A nanobody against holo-[acyl-carrier-protein] synthase

The starting design is a nanobody that lies against a patch of helices and loops on holo-[acyl-carrier-protein] synthase from an unclassified Bacillota bacterium, using CDR2, CDR3 and part of its framework. All structures and binding effects described here are computed, and none is measured.

Target sequence: MIGVDIIKISRVYNLQDDFPERILSSDEYKRYLSFEDEENKARFLATRWASKEAYVKASGNKTIDFRKISVMSDESGRPHLYVNGKECGEVSLSHDGYAIAVVLIKE

Starting nanobody: QVQLVESGGGLVQAGGSLKVSCAASGRTLRMTAAAWFRQAPGKEREFVSGIGRSGSTLYADSVKGRFTISRDNTKNTVSLQMDSLKPEDTAVYYCAAYIKNRYSGGGYRSKYYWGQGTQVTVSS

The predicted pose of the binder on its target:
């Protein structure tokens, strides 16, 4: 099952200031807080938001708490998707003013 | 004009304790999410501890059980109590925080600021 989502990065500037806490996993939130500039923070938030939306589309799990989904890059920079602490499917991210995420879940 | 100012750094022997604090200056309405980072010479800056807008706390594994983060909303300060200090805790400690003021702009209601750092040195 494949899910895709796209989010205009500028949209994150208009969200409530507790939005990152509500959607980012603990590991993602630590990383988010580490960025020095707003552009990197916005891009990170938008790509992780798109990834979680794409996961919902791919899995059909419309009730999952987004904080239970974690998208973190390994040492080579490749993103990995974890759900409830277990690696799940495949994820790919891209951005250029928009954040795009594709999630593939194996049956 | 908002600034974050760290204080409380210094020299302490291993096993000792220090408390570092970070205060927002200027016309600040509220400090919300805040975090402490540290950078040792020749190393990358690393996350130490954070406190969310809700008051939820996060700690790096290396400091869990030894460090305690707290925030005083009436004084717009965030503090890090550091107990059982080790030589490997030696670093410049930086605070960062979201600060809401009456002139905050952009897509967020608050902006993210970084302090200039305070040195903590733990001697063996």
């Amino acid at each position: 099952m494949i899910g895709v989502d796209i989010i205009k990065i500028s949209r994150v500037y208009n969200l409530q200031d507790d939005f990152p806490e509500r959607i980012l996993s603990s590991d993602e939130y630590k990383r988010y807080l580490s960025f020095e500039d707003e552009e990197n923070k916005a891009r990170f938030l938008a790509t992780r938001w798109a990834s979680k939306e794409a996961y919902v589309k791919a899995s059909g799990n419309k009730t999952i708490d987004f904080r239970k989904i974690s998208v973190m890059s390994d040492e080579s920079g490749r993103p990995h998707l974890y759900v409830n602490g277990k690696e799940c499917g495949e994820v790919s991210l891209s951005h250029d003013g928009y954040a795009i995420a594709v999630v593939l879940i194996k049956e | 004009q908002v600034q974050l100012v760290e204080s409380g750094g210094g020299l302490v022997q291993a096993g000792g304790s220090l408390k570092v604090s970070c205060a927002a200056s200027g016309r600040t309405l509220r400090m919300t999410a805040a975090a402490w980072f540290r950078q040792a010479p020749g190393k990358e800056r690393e996350f130490v501890s954070g406190i969310g807008r809700s008051g939820s706390t996060l700690y790096a594994d290396s400091v869990k059980g030894r460090f305690t983060i707290s925030r005083d909303n009436t004084k717009n300060t965030v503090s890090l109590q550091m107990d059982s200090l080790k030589p490997e805790d030696t670093a410049v400690y930086y605070c960062a925080a979201y600060i809401k003021n009456r002139y905050s702009g952009g897509g967020y209601r608050s902006k993210y600021y970084w302090g200039q750092g305070t040195q903590v040195t733990v001697s063996s």

Residues are numbered sequentially along each chain, without an antibody numbering scheme. In the nanobody's framework, Phe37, Phe47 and Trp114 cover target Lys30, Leu33, Ser34 and Glu36, while Arg45 forms a salt bridge with Glu36. CDR2 reaches target Asp17, Glu21 and Lys30, and CDR3 meets Asp17, Tyr32, Leu33, Glu38 and Lys41. All substitutions are in the nanobody, and each mutant is compared with the parent sequence, meaning the best design so far.

The first mutant is p.Tyr98Asn + p.Gly106Asn, both in CDR3. Tyr98 rests against target Tyr32 and Lys41 and hydrogen-bonds to both, whereas Gly106 has no stable contact. Computed binding goes down, and the pair is discarded. Neither asparagine engages the target, and binder Trp114 loses target Ser34. Removal of the tyrosine is the likelier cause, although the substitutions are not tested separately.

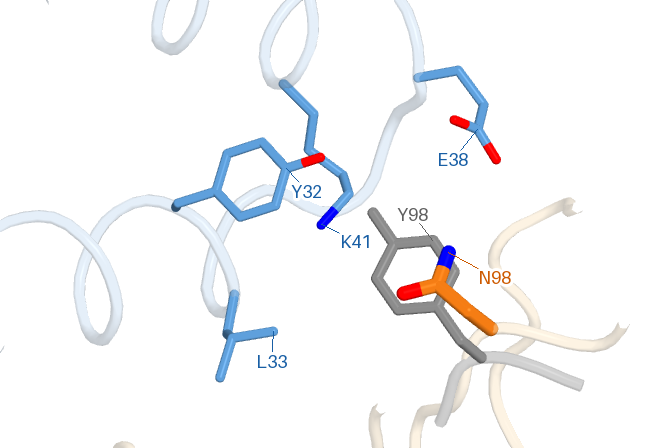
Close-up of p.Tyr98Asn with target Tyr32, Leu33, Glu38 and Lys41, showing the old side chain in gray, the new one in orange and target residues in blue. Dashes in these pictures mark polar contacts in a single prediction; a bond that most other predictions lack is treated as absent in the text.

In p.Thr57Ile + p.Arg109Lys, the substitutions fall in CDR2 and CDR3 respectively, at residues with no lasting target contact. This mutant is predicted to bind more tightly and becomes the parent sequence. The new residues also stay off the target, although binder Arg53 now leans on target Asp17. The contacts offer no clear explanation, and neither substitution can take individual credit.

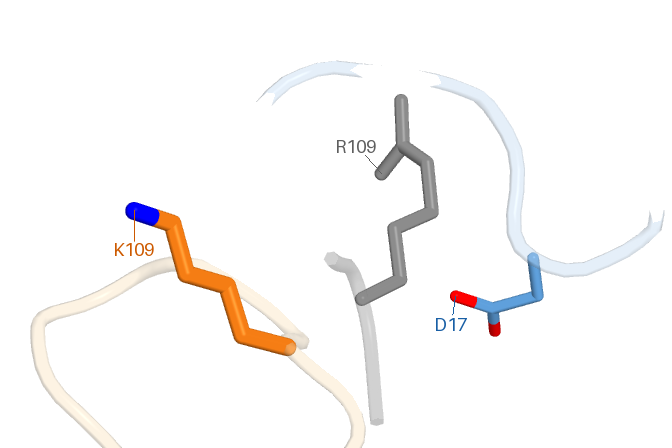
The p.Arg109Lys substitution, drawn with target Asp17.

Next comes p.Tyr112Gln in CDR3. The tyrosine lies against target Leu33 and Lys41, hydrogen-bonds to the Leu33 backbone and has a backbone hydrogen bond with Glu38. The predicted effect is strongly negative, so tyrosine stays. The mutant cannot be placed reliably on the target. Glutamine can form hydrogen bonds, but probably cannot replace the broad, rigid surface of the ring.

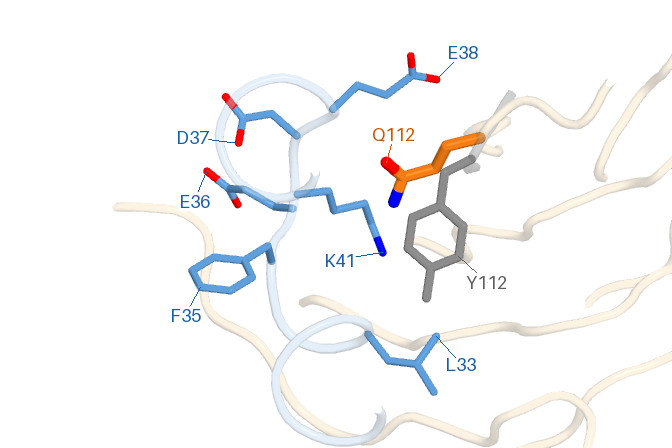
Close-up of p.Tyr112Gln among target Leu33, Phe35, Glu36, Asp37, Glu38 and Lys41.

The substitution p.Ser56Gly removes a CDR2 side chain that only grazes target Glu21. It is predicted to be harmless, but brings no gain and is not kept. Glycine makes no persistent contact, suggesting that the serine contributes little.

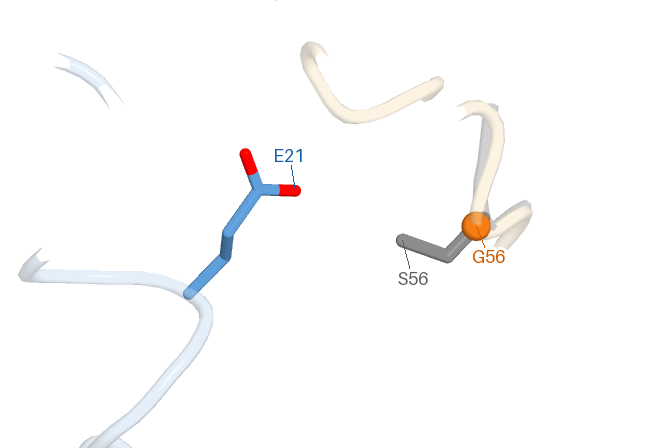
The p.Ser56Gly substitution beside target Glu21.

With p.Tyr59Phe, a hydroxyl is removed from a CDR2 residue that has a backbone hydrogen bond with target Lys30. Computed binding is about the same, and the parent sequence stands. Phenylalanine retains the bond, as expected for an interaction that does not need the hydroxyl.

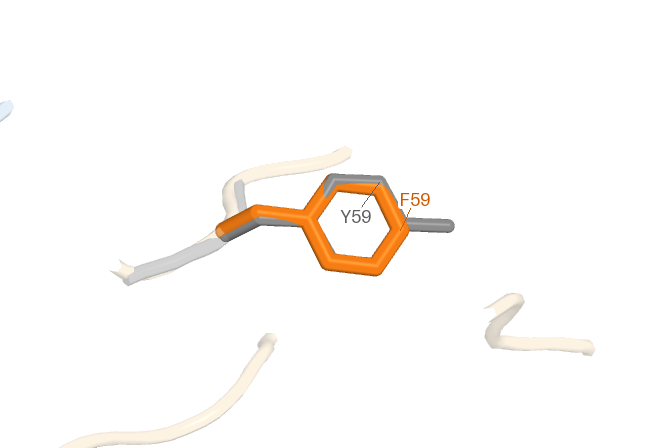
Close-up of p.Tyr59Phe, with no target residue near enough to be drawn.

Also in CDR2, p.Arg53Leu replaces an arginine that presses against target Asp17, forms a salt bridge with it and has a backbone hydrogen bond with Glu21. Computed binding goes up, and leucine enters the parent sequence. Leu53 keeps the Glu21 bond and fits against Asp17 and Asp18, while binder Tyr59 loses its bond with Lys30. An exposed salt bridge can be worth little once the costs of shedding water and ordering a long side chain are paid. Compact nonpolar contact may therefore serve better, even beside acidic residues.

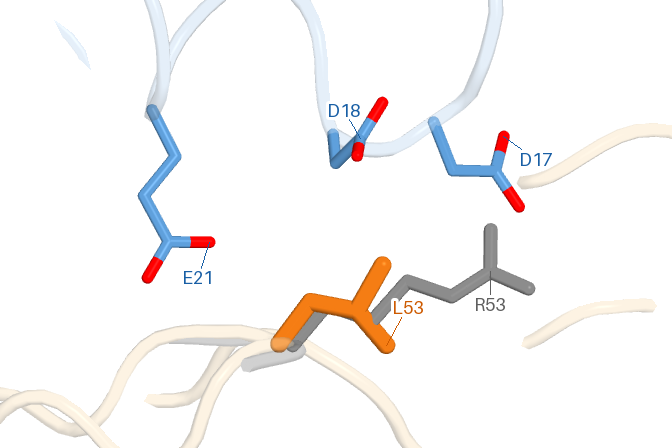
The p.Arg53Leu substitution with target Asp17, Asp18 and Glu21.

The neighboring substitution, p.Gly52Lys, adds a side chain where glycine scarcely reaches target Glu21 and Tyr29. It is predicted to be helpful and is carried forward. Lys52 settles against both residues, and binder Leu58 now meets Tyr29 too. The likely benefit is that the side chain fills space left empty by glycine; no salt bridge with Glu21 appears.

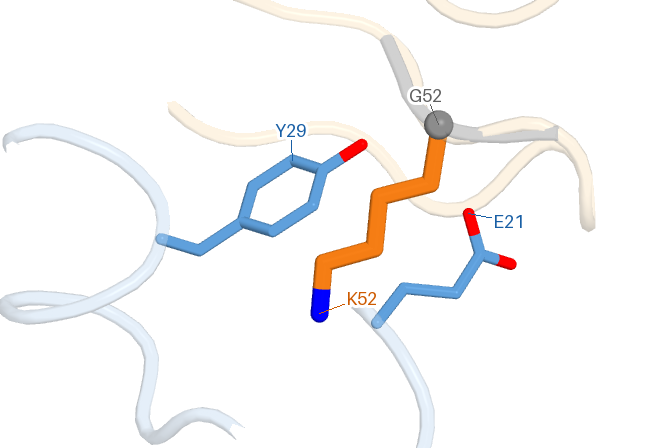
Close-up of p.Gly52Lys against target Glu21 and Tyr29.

In CDR3, p.Ser110His enlarges a residue that hydrogen-bonds to target Asp17. The predicted effect is neutral, and serine remains. Histidine touches Asp17 and has a backbone hydrogen bond with it. Elsewhere, binder Leu53 picks up target Asp18, while binder Tyr98 loses its packing against target Lys41, so gains and losses may cancel.

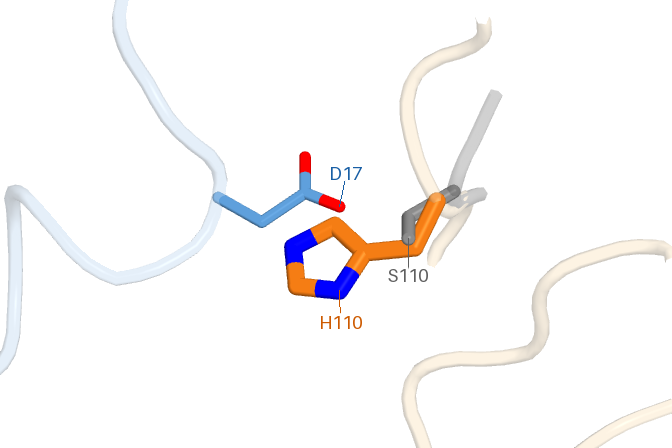
The p.Ser110His substitution next to target Asp17.

The mutant p.Leu53Ile changes the branching of a residue that, in the current parent sequence, rests on target Asp17 and has a backbone hydrogen bond with Glu21. It is predicted to bind about as tightly, so leucine is retained. Isoleucine preserves the bond and spreads over Asp17, Asp18 and Glu21. Either aliphatic shape seems adequate, and a longer list of contacts need not mean a better design.

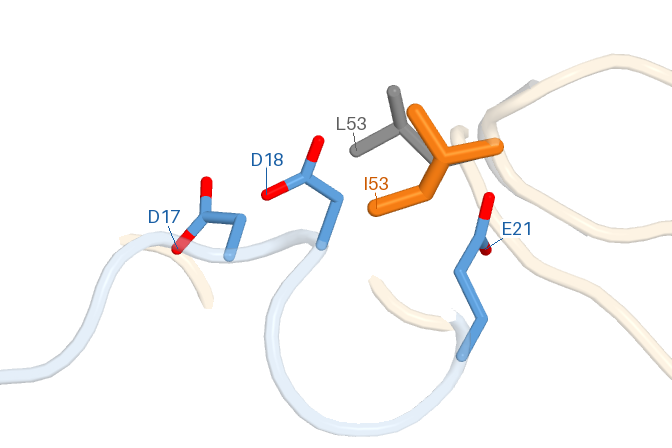
Close-up of p.Leu53Ile with target Asp17, Asp18 and Glu21.

The combination p.Lys52Arg + p.Tyr112Leu alters CDR2 and CDR3 together. Lys52 lies on target Glu21 and Tyr29, while Tyr112 contacts Leu33 and Lys41 and hydrogen-bonds to the Leu33 backbone. Computed binding falls sharply, and neither substitution is kept. No dependable binding arrangement emerges. The earlier glutamine result casts suspicion on losing the tyrosine, but this mutant cannot separate the effects.

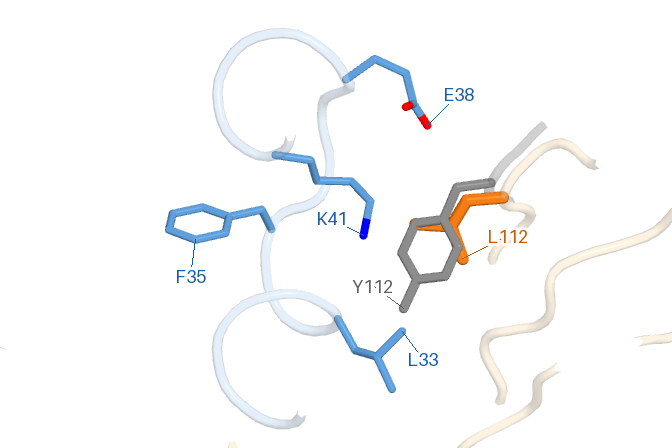
The p.Tyr112Leu substitution among target Leu33, Phe35, Glu38 and Lys41.

With p.Tyr112Phe, the ring against target Leu33 and Lys41 remains, but the hydroxyl that bonds to the Leu33 backbone is removed. The mutant is predicted to bind more weakly and is set aside. Phenylalanine keeps the packing and shows a backbone hydrogen bond with target Glu38, but the Leu33 bond is gone, and binder Tyr98 lets go of Lys41. The hydroxyl probably holds the ring in a position that also supports nearby contacts.

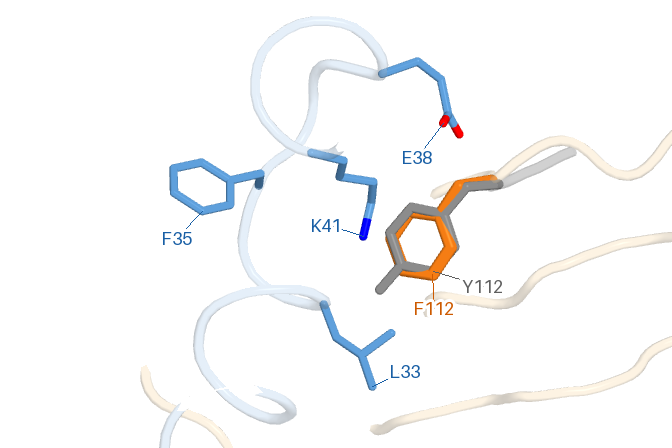
Close-up of p.Tyr112Phe with target Leu33, Phe35, Glu38 and Lys41.

On its own, p.Tyr112Leu removes both the ring that covers target Leu33 and Lys41 and its hydrogen-bonding hydroxyl. This is predicted to be very harmful, and the parent sequence is unchanged. Leu112 reaches only Lys41, and new contacts from binder Tyr98 to target Leu33 and from binder Leu53 to target Asp18 do not compensate. Hydrophobicity alone seems insufficient: tyrosine does best, phenylalanine worse, and leucine and glutamine much worse. Because leucine causes a large predicted loss by itself, the earlier double mutant says little about Arg52.

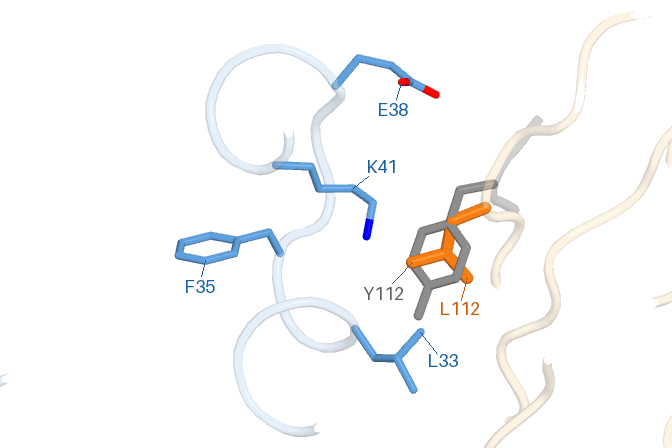
The single substitution p.Tyr112Leu with target Leu33, Phe35, Glu38 and Lys41.

The substitution p.Tyr59Phe now returns in a background where Tyr59 only brushes target Lys30. Computed binding hardly moves, and tyrosine stays. Phe59 restores the backbone hydrogen bond with Lys30, which suggests that neither this bond nor the hydroxyl matters much.

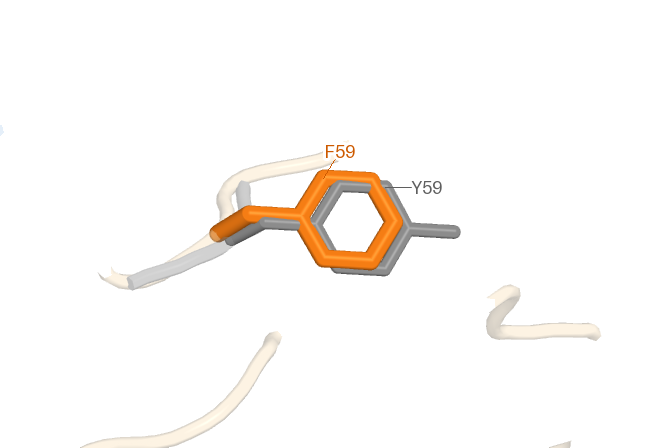
Close-up of p.Tyr59Phe in this background, with no target residue close enough to show.

In p.Ser110Thr, a methyl group is added to the serine that hydrogen-bonds to target Asp17. The predicted effect is negligible, and the substitution is not adopted. Threonine keeps the bond and adds some packing against Asp17. As with histidine, extra bulk appears to be tolerated without being rewarded.

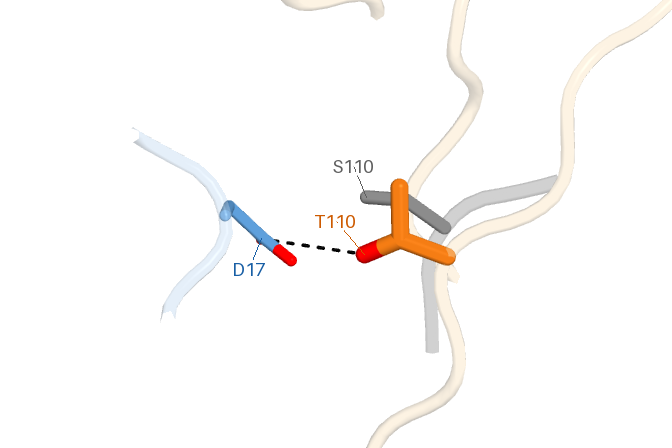
The p.Ser110Thr substitution beside target Asp17.

The mutant p.Lys52Thr shortens and neutralizes the side chain lying against target Glu21 and Tyr29. It is predicted to bind about as well, leaving lysine in place. Threonine still contacts both residues. This supports the inference that the advantage over glycine comes from filling space, with little need for positive charge.

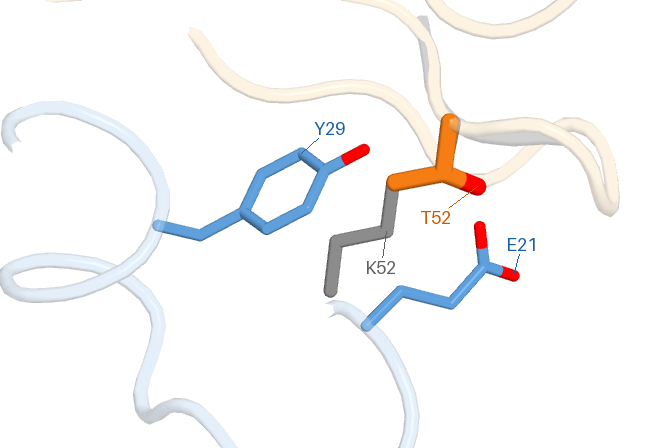
Close-up of p.Lys52Thr with target Glu21 and Tyr29.

In CDR3, p.Lys100Arg replaces a lysine that forms a salt bridge with target Asp17. Computed binding is essentially unchanged, and lysine is kept. Arginine makes the same salt bridge, so either positive side chain seems to serve.

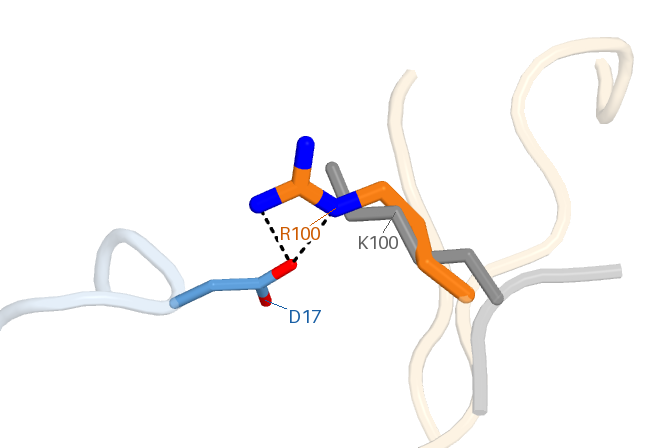
The p.Lys100Arg substitution with target Asp17.

The best design overall carries p.Gly52Lys + p.Arg53Leu + p.Thr57Ile + p.Arg109Lys. It is predicted to bind much more tightly than the starting nanobody, and its interface is modelled with confidence.

Final nanobody: QVQLVESGGGLVQAGGSLKVSCAASGRTLRMTAAAWFRQAPGKEREFVSGIKLSGSILYADSVKGRFTISRDNTKNTVSLQMDSLKPEDTAVYYCAAYIKNRYSGGGYKSKYYWGQGTQVTVSS

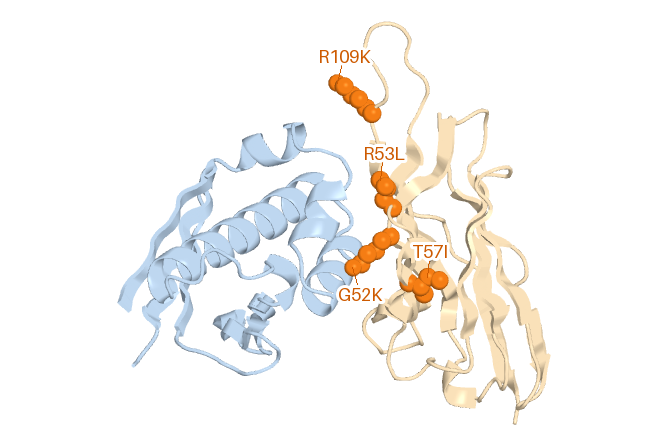
The whole final complex, with the target in pale blue, the nanobody in pale orange and side chains that differ from the start as orange spheres.

The predictions favor a binder that covers the target's helical Tyr32, Leu33 and Lys41 with tyrosines. Binder position 112 has the clearest requirement, an aromatic ring with a hydroxyl that reaches the Leu33 backbone. Tyr98 also appears worth preserving, although the evidence comes from a double mutant. Framework Phe37, Phe47, Arg45 and Trp114 hold the target between Lys30 and Glu36 in both starting and final models, but their individual importance is untested.

Around target Asp17, Glu21 and Tyr29, the predictions favor a space-filling side chain at binder position 52, such as lysine or threonine, and leucine or isoleucine at 53. Lysine or arginine at 100 pairs with Asp17, and serine, threonine or histidine is tolerated at 110. The substitutions tried at 56 and 59 make little difference, while Ile57 and Lys109 are supported only as a pair. The predictions argue against replacing Tyr112, leaving glycine at 52, or keeping arginine at 53 simply because the nearby target surface is acidic.